# Reworking a nanobody against the β-galactosidase C-terminal domain

## The two sequences

The target is the C-terminal domain of β-galactosidase from *Pediococcus pentosaceus*, an enzyme family best known for splitting lactose. The binder is a nanobody, a single antibody domain that reaches its target mainly through three loops, CDR1, CDR2 and CDR3. Both chains are numbered sequentially from the first residue shown.

Target: MDKYSLRDSQIPFENTDAHLSVQVRQDERQKYYFITNYTDNKQIALFKDSYTEMLSGNSLNGSTTLEPYQVIVATKD

Starting binder: EVQLVESGGGLVQAGESLRLSCAASGSISEFTYMGWYRQPPGKQREGVAAILIGGYILYAESVKGRFAISKANAKNTVYLQMNSLRPEDTAVYYCKVKNRGIWYWGQGTQVTVSS

Co-folded model of the target and the binder:
Amino acid sequence: MDKYSLRDSQIPFENTDAHLSVQVRQDERQKYYFITNYTDNKQIALFKDSYTEMLSGNSLNGSTTLEPYQVIVATKD
Amino acid sequence: EVQLVESGGGLVQAGESLRLSCAASGSISEFTYMGWYRQPPGKQREGVAAILIGGYILYAESVKGRFAISKANAKNTVYLQMNSLRPEDTAVYYCKVKNRGIWYWGQGTQVTVSS
């Protein structure tokens, strides 16, 4: 049984010091990452791996800018 | 297998409202995703609204405050209430769901908004 570190399994981006909130919502069927910029300033998420933004279908696989108060909902590819 | 049938499209004037329905052949309480997409003339299909697991709802920025997605489990139906319609909302609207890991699309319903 593999044991994932908190950083590997619950934080989808490398720059954990960014002013971004991460919440994981999942059940046995699906896992979603809710990433929120809770500040008045743009924030950048440096995604570790390939993710897909829900609804839009955009790929999230590198530097992604979140506008003030923007929420990104993503699933890992 | 899930079958999806959209209805409620039509021709309306700017500022009017329409409600789209997506009737499903299975129990929608088991779906992990229920969404509406649209394809404007000459453009790529784009996401409009979705209901995720846990009841979390997403909207495209262009429709926030005007459109509302909902569902009625007893009727196995997903709805899209479209208020304050604009000519740029003109598109074929599609229902998309995920059941037991499989994605299903409806056939689409035309919405045309004249100025």
């Amino acid at each position: 049984m593999d044991k994932y570190s908190l950083r590997d399994s619950q934080i989808p981006f490398e720059n954990t010091d960014a002013h971004l909130s991460v919440q994981v919502r999942q059940d046995e069927r699906q896992k979603y990452y809710f990433i929120t910029n809770y500040t008045d300033n743009k924030q950048i998420a440096l995604f570790k791996d390939s993710y897909t933004e829900m609804l839009s279908g955009n790929s999230l696989n590198g530097s992604t800018t979140l506008e003030p108060y923007q929420v990104i909902v993503a699933t890992k590819d | 297998e899930v079958q999806l049938v959209e209805s409620g499209g039509g021709l309306v004037q700017a500022g009017e409202s329409l409600r789209l329905s997506c009737a499903a052949s299975g129990s929608i309480s088991e779906f992990t995703y229920m969404g509406w997409y649209r394809q404007p003339p000459g453009k790529q299909r784009e996401g409009v609204a979705a209901i995720l697991i846990g009841g979390y709802i997403l909207y495209a920025e262009s429709v926030k405050g005007r459109f509302a997605i909902s569902k009625a489990n007893a009727k196995n139906t997903v709805y899209l209430q479209m208020n304050s319609l604009r000519p740029e909302d003109t598109a074929v609207y599609y229902c998309k769901v995920k059941n037991r890991g499989i994605w299903y699309w409806g056939q689409g319903t035309q919405v045309t908004v004249s100025s």

No binding has been measured for any design here; the structures and the effects on affinity alike are computed.

## The site

The binder faces a patch of the target built from strands and loops. The strands supply Arg25, Tyr32, Phe34, Val71, Ile72 and Val73; the loops supply Asp27, Arg29, Gln30, Met54 and Leu55. The patch is thus largely nonpolar and aromatic, with charged and polar groups along one side.

In the starting model, CDR2 covers the greasy part. Binder Leu52 and Ile53 lie against target Tyr32, Tyr56 against Phe34, and Leu58 against Leu55 and Val73. In CDR1, Glu30 forms a hydrogen bond through its backbone to Arg29, Thr32 touches Arg29, and Tyr33 meets Met54. In CDR3, Lys98 hydrogen-bonds to Gln30.

Each step below makes one or two changes to the template, the best design so far. A change is kept only if the new design is predicted to be better.

## Step 1: lysine 98 to valine

The lysine 98 to valine variant, set against the template, is predicted to be a weaker binder of the target. In CDR3, Lys98 hydrogen-bonds to target Gln30; Val98 has no reliably modelled position. Valine is much shorter than lysine, so lost reach may be the reason. The template stays as it was.

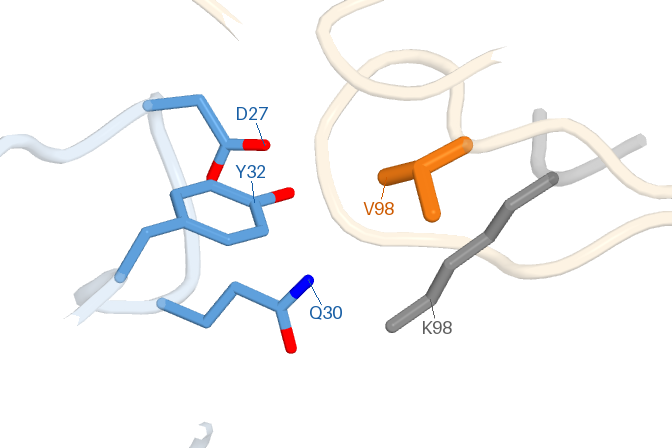
Lysine 98 to valine, with the old side chain in gray, the new one in orange and target residues Asp27, Gln30 and Tyr32 in blue. Here and below, any dashes link polar atoms that lie close in one sampled model; the text goes by what most predictions agree on, which may be fewer bonds.

## Step 2: threonine 32 to glutamate

The affinity conferred by threonine 32 to glutamate is predicted to equal that of the template. In CDR1, Thr32 rests against target Arg29. Glu32 keeps that contact, adds Gln30 and forms a salt bridge with Arg29. The extra contacts bring no predicted gain, perhaps because charged groups must give up water to pair. The change is not kept.

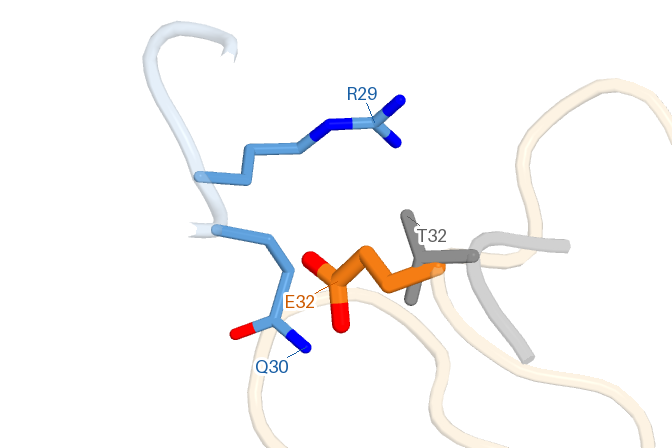
Threonine 32 to glutamate, beside target residues Arg29 and Gln30.

## Step 3: tyrosine 59 to aspartate

Engineered into the template, the tyrosine 59 to aspartate change is expected to preserve binding to the target. Tyr59, late in CDR2, only grazes target Leu55, and Asp59 does the same. A residue with so little contact probably has little to lose. The template is unchanged.

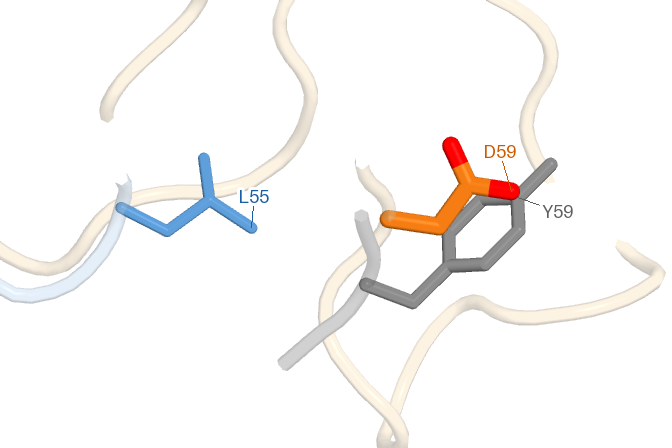
Tyrosine 59 to aspartate, near target residue Leu55.

## Step 4: leucine 58 to valine

Leucine 58 to valine, compared with the template, is predicted to reduce affinity for the target. In CDR2, Leu58 lies against target Leu55 and Val73, whereas the model cannot place Val58 with confidence. Both side chains are nonpolar, but valine is smaller and may fill the space less well. Leucine stays.

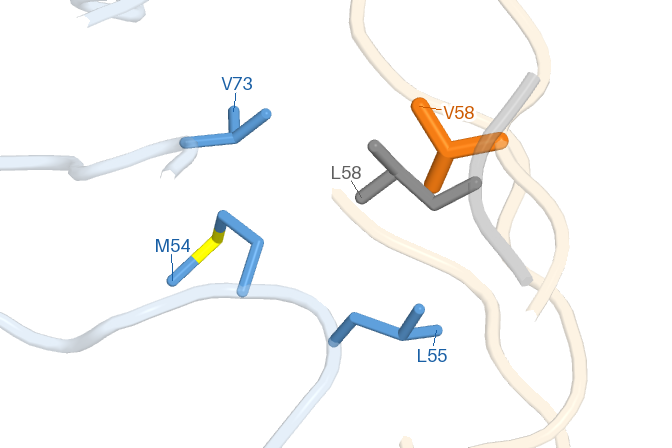
Leucine 58 to valine, with target residues Met54, Leu55 and Val73.

## Step 5: leucine 58 to phenylalanine

Carrying leucine 58 to phenylalanine, the modelled complex with the target appears less stable than the template. The contacts at risk are again those with target Leu55 and Val73, and Phe58 too lacks a dependable position. Its ring is bulkier than leucine and may not fit here. Leucine stays.

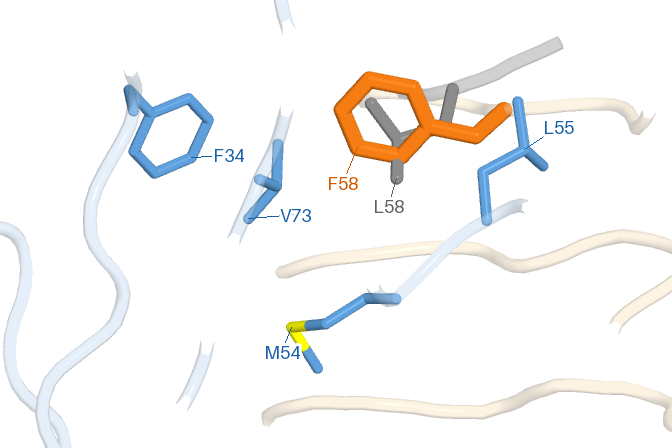
Leucine 58 to phenylalanine, with target residues Phe34, Met54, Leu55 and Val73.

## Step 6: alanine 50 to aspartate with leucine 58 to valine

The binder is changed by alanine 50 to aspartate and leucine 58 to valine together. What follows for binding is a predicted impairment. Ala50, at the start of CDR2, lightly touches target Leu55; neither Asp50 nor Val58 is placed reliably. Since valine 58 alone is already predicted to be harmful, the part played by Asp50 cannot be told. Neither change is kept.

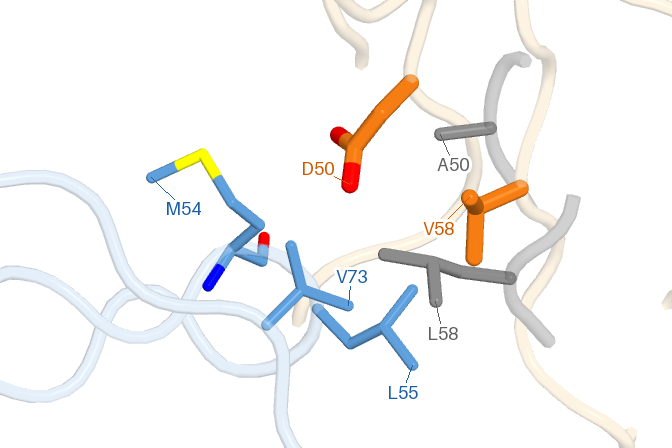
Alanine 50 to aspartate and leucine 58 to valine, with target residues Met54, Leu55 and Val73.

## Step 7: glycine 55 to aspartate with leucine 58 to glutamine

The variant with glycine 55 to aspartate and leucine 58 to glutamine, set against the template, is predicted to be a stronger binder of the target. Both positions are in CDR2. Gln58 keeps contact with target Val73, gives up Leu55, and hydrogen-bonds through its side chain to the backbone of Val71. Residue 55 has no stable contact before or after. Elsewhere, Thr32 gains a hydrogen bond to Asp27 and Leu52 reaches Met54. Glutamine's polar amide, which leucine lacks, may explain part of the gain, but the pair is not separated. Both changes enter the template.

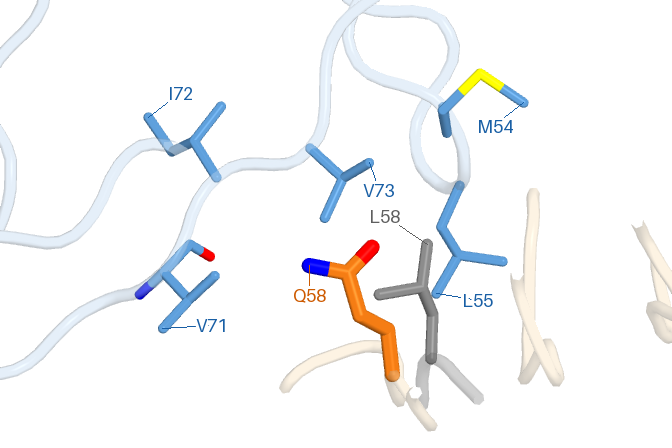
Leucine 58 to glutamine, with target residues Met54, Leu55, Val71, Ile72 and Val73.

## Step 8: tyrosine 56 to isoleucine with tyrosine 59 to isoleucine

The affinity conferred by tyrosine 56 to isoleucine and tyrosine 59 to isoleucine is predicted to trail far behind that of the template. In CDR2, Tyr56 now spans target Phe34, Val71 and Val73, while Tyr59 still only grazes Leu55. Neither isoleucine has a trustworthy modelled position, so the contacts do not show why the loss is so large, or which change causes it. Both tyrosines stay.

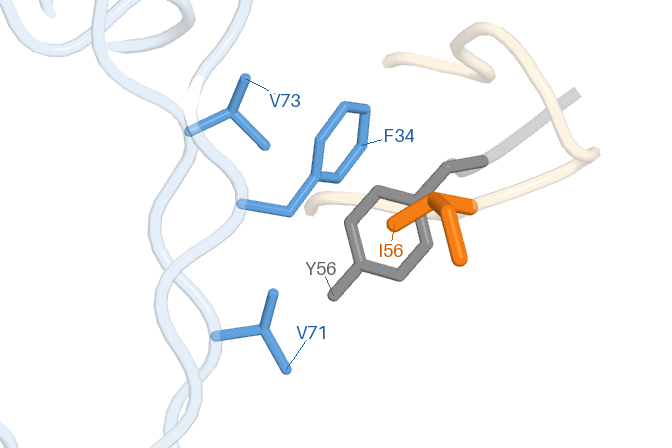
Tyrosine 56 to isoleucine, with target residues Phe34, Val71 and Val73.

## Step 9: leucine 52 to isoleucine with isoleucine 53 to leucine

Engineered into the template, the leucine 52 to isoleucine and isoleucine 53 to leucine changes are predicted to tighten binding to the target. These CDR2 neighbors in effect swap side chains. Ile52 holds target Val73 and trades Met54 for Tyr32; Leu53 keeps Arg25, Tyr32 and Phe34 but leaves Gln26. Asp55, introduced earlier, now forms a salt bridge with target Arg25. That pairing of opposite charges may contribute, though the two changes are not tested apart. Both are carried forward.

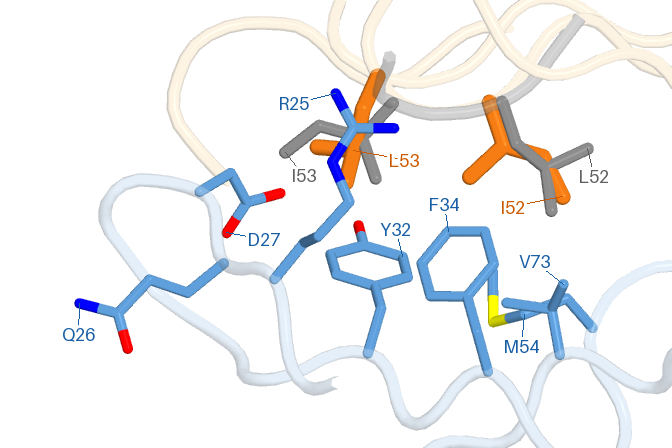
Leucine 52 to isoleucine and isoleucine 53 to leucine, with target residues Arg25, Gln26, Asp27, Tyr32, Phe34, Met54 and Val73.

## Step 10: glutamate 30 to arginine with isoleucine 52 to valine

Glutamate 30 to arginine with isoleucine 52 to valine, compared with the template, is predicted to preserve affinity for the target. In CDR1, residue 30 has no lasting contact in either form. In CDR2, Val52 keeps target Tyr32 but loses Val73, and Gln58 loses its hydrogen bond to the backbone of Val71. The contacts alone would suggest a loss, and they do not explain why none is predicted. The template stands.

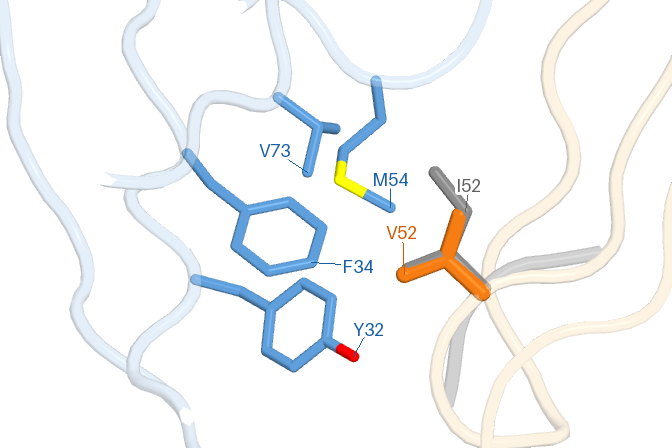
Isoleucine 52 to valine, with target residues Tyr32, Phe34, Met54 and Val73.

## Step 11: leucine 53 to asparagine

Carrying leucine 53 to asparagine, the modelled complex with the target appears far less stable than the template. In CDR2, Leu53 touches target Arg25, Tyr32 and Phe34; Asn53 keeps only Arg25. A polar side chain is probably a poor partner for the two aromatic residues. Leucine stays.

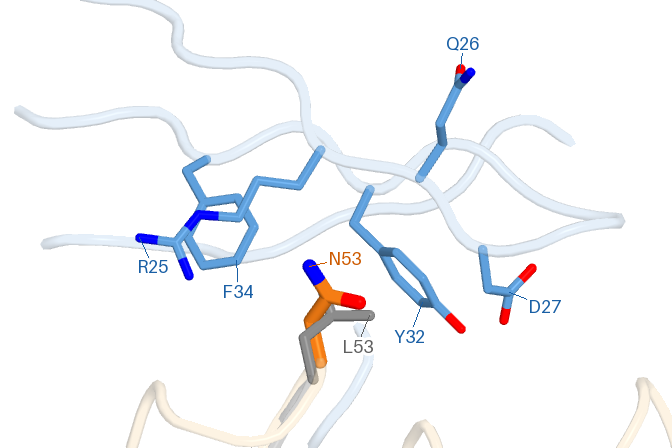
Leucine 53 to asparagine, with target residues Arg25, Gln26, Asp27, Tyr32 and Phe34.

## Step 12: tyrosine 56 to alanine with tyrosine 59 to serine

The binder is changed by tyrosine 56 to alanine and tyrosine 59 to serine. What follows for binding is no predicted net effect. Ala56 keeps target Phe34 but gives up Val71 and Val73; Ser59, like Tyr59, only brushes Leu55. Losing both rings is therefore not enough to explain the damage predicted for the isoleucine pair. The tyrosines remain in the template.

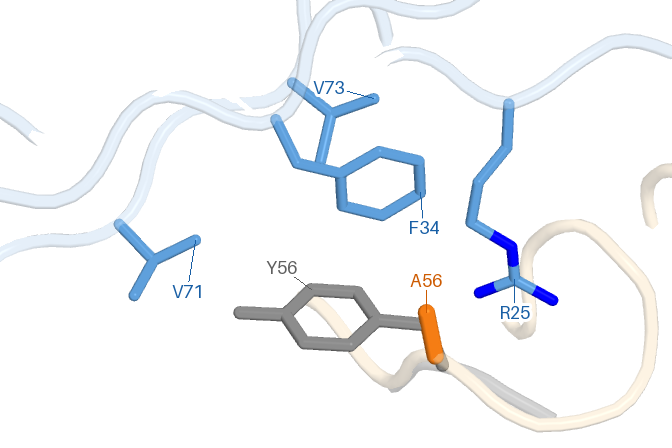
Tyrosine 56 to alanine, with target residues Arg25, Phe34, Val71 and Val73.

## Step 13: leucine 53 to valine

The leucine 53 to valine variant, set against the template, is predicted to be a weaker binder of the target. Val53 still meets target Arg25 and Tyr32 but no longer Phe34. Lys98 picks up a contact with Asp27, which does not make up the difference. Valine is nonpolar but shorter than leucine, which may be why Phe34 is lost. Leucine stays.

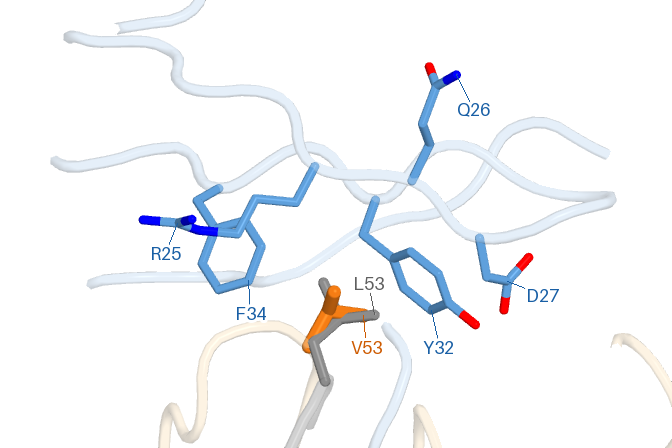
Leucine 53 to valine, with target residues Arg25, Gln26, Asp27, Tyr32 and Phe34.

## Step 14: lysine 98 to leucine

The affinity conferred by lysine 98 to leucine is predicted to exceed that of the template. In CDR3, Lys98 by now has a salt bridge with target Asp27 and hydrogen bonds to Gln30 and Tyr32. Leu98 gives these up for light contact with Gln30 and Tyr32, while Arg100 gains contact with Arg29 and a hydrogen bond to it through its own backbone. Leucine, being uncharged, may sit at the interface without the cost of stripping water from a charge. The change is carried forward.

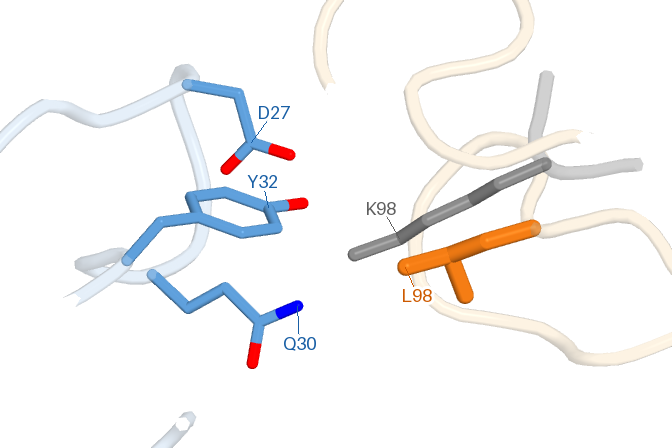
Lysine 98 to leucine, with target residues Asp27, Gln30 and Tyr32.

## Step 15: isoleucine 57 to threonine with tryptophan 103 to tyrosine

Engineered into the template, the isoleucine 57 to threonine and tryptophan 103 to tyrosine changes are predicted to preserve binding to the target. Residue 57, in CDR2, has no settled contact in either form. In CDR3, Trp103 lies against target Met54, and Tyr103 only skims it. That weakened contact seems to matter little, perhaps because tyrosine is still aromatic. Neither change is kept.

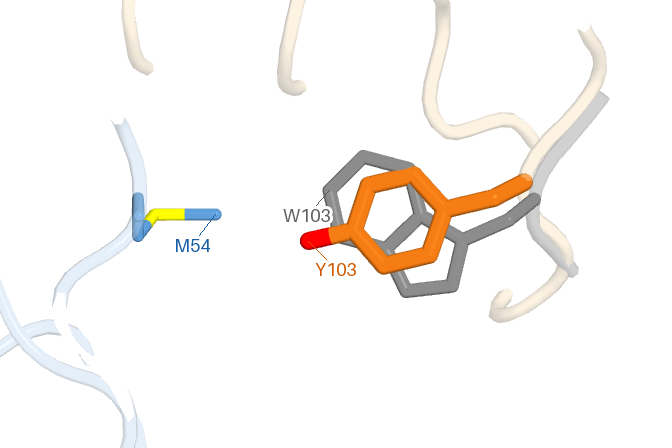
Tryptophan 103 to tyrosine, with target residue Met54.

## Step 16: tyrosine 33 to tryptophan

Tyrosine 33 to tryptophan, compared with the template, is predicted to reduce affinity for the target. In CDR1, both side chains touch target Met54 and hydrogen-bond to its backbone. The difference appears nearby: Tyr37, in the framework, moves its hydrogen bond from the backbone of Met54 to that of Ser56. Tryptophan's greater bulk may disturb this neighborhood. Tyrosine stays.

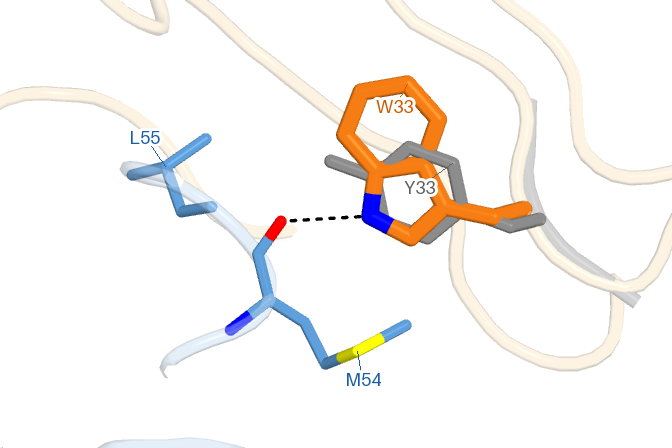
Tyrosine 33 to tryptophan, with target residues Met54 and Leu55.

## Step 17: tyrosine 33 to alanine with isoleucine 52 to valine

Carrying tyrosine 33 to alanine and isoleucine 52 to valine, the modelled complex with the target appears far less stable than the template. Ala33 loses the hydrogen bond to the backbone of target Met54 and nearly all contact with that residue. Val52 exchanges a firm contact with Val73 for faint ones. New contacts from Tyr37, Ala50 and Gln58 do not compensate. Alanine has neither ring nor hydroxyl, a likely source of harm, though the pair is not separated. Neither change is kept.

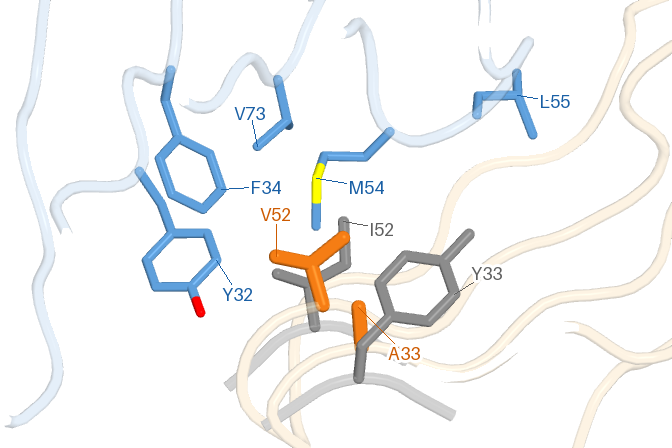
Tyrosine 33 to alanine and isoleucine 52 to valine, with target residues Tyr32, Phe34, Met54, Leu55 and Val73.

## Step 18: alanine 50 to arginine with arginine 100 to tyrosine

The binder is changed by alanine 50 to arginine and arginine 100 to tyrosine. What follows for binding is a large predicted impairment. Ala50 sits lightly near target Leu55, and Arg100 holds Arg29. Neither replacement can be placed with confidence. Arginine is far larger than alanine and may not fit at position 50, but the share of each change is unknown. The template stands.

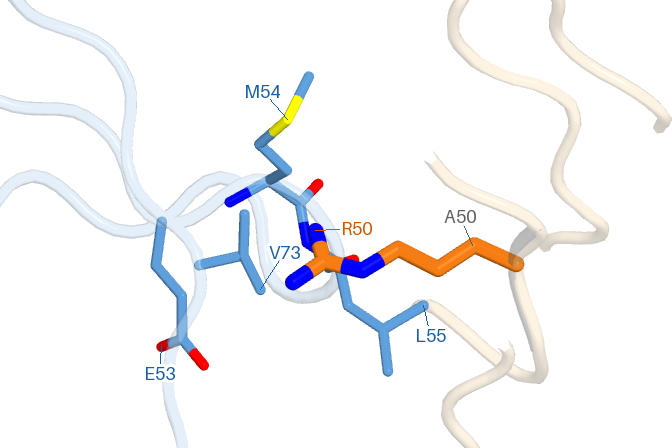
Alanine 50 to arginine, laid onto the earlier design's pose, with target residues Glu53, Met54, Leu55 and Val73.

## Step 19: leucine 98 to serine

The leucine 98 to serine variant, set against the template, is predicted to be a far weaker binder of the target. Leu98 has only light contact with target Gln30 and Tyr32, and Ser98 has none that lasts. Tyr37 also loses its hydrogen bond to the backbone of Leu55, and Arg100 its contact with Arg29. Serine is small and polar, so it probably cannot replace leucine's nonpolar bulk. Leucine stays.

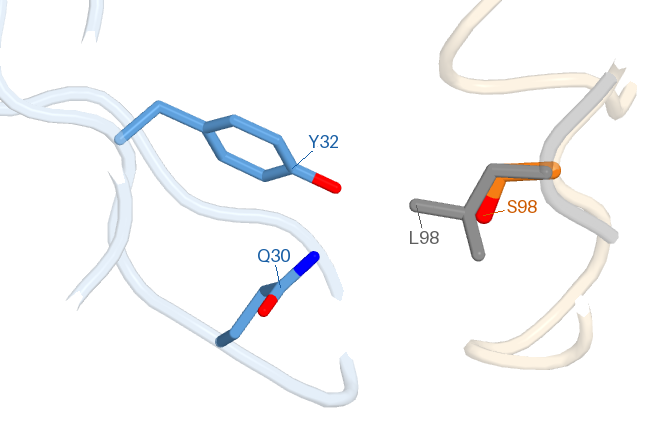
Leucine 98 to serine, with target residues Gln30 and Tyr32.

## The resulting design

The best design is the template left by step 14. It differs from the starting binder by leucine 52 to isoleucine, isoleucine 53 to leucine, glycine 55 to aspartate, leucine 58 to glutamine and lysine 98 to leucine, and is predicted to bind far better.

Final binder: EVQLVESGGGLVQAGESLRLSCAASGSISEFTYMGWYRQPPGKQREGVAAIILGDYIQYAESVKGRFAISKANAKNTVYLQMNSLRPEDTAVYYCKVLNRGIWYWGQGTQVTVSS

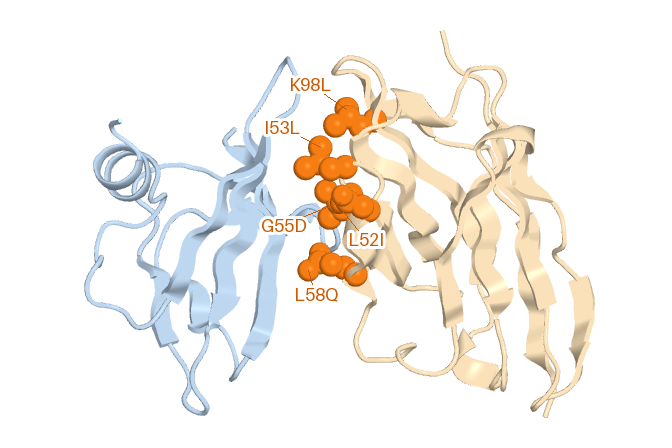
The whole final complex, with the target in pale blue, the binder in pale orange and the side chains that differ from the start as orange spheres.

## What this target wants from a binder

The predictions favor a nonpolar CDR2 center with polar groups placed around it. Position 53 is the clearest case: leucine reaches target Arg25, Tyr32 and Phe34, valine is predicted to be worse and asparagine far worse. Position 52 also suits a nonpolar side chain; valine is tolerated there in one pair.

Position 58 seems to want glutamine, which can bond to the backbone of Val71, rather than valine or phenylalanine. Its benefit was seen only alongside Asp55, whose negative charge later pairs with Arg25.

In CDR1, tyrosine is favored at position 33, where it bonds to the backbone of Met54. Tryptophan is predicted to be worse, and alanine, tested with a second change, far worse. In CDR3, position 98 favors leucine over lysine and serine, and valine also fell short of lysine in the original binder. Arg100 holds Arg29 partly through its backbone, but its side chain was never tested alone.

Some positions look forgiving: 32 accepts glutamate and 59 accepts aspartate. Position 56 is less clear, since alanine was tolerated and isoleucine was not, each paired with a change at 59. It is prudent to avoid large or charged side chains at position 50, though both attempts there came with another change. Above all, added contacts are not a reliable guide: the salt bridge gained by Glu32 brought no predicted benefit, while Leu98 is favored despite giving one up.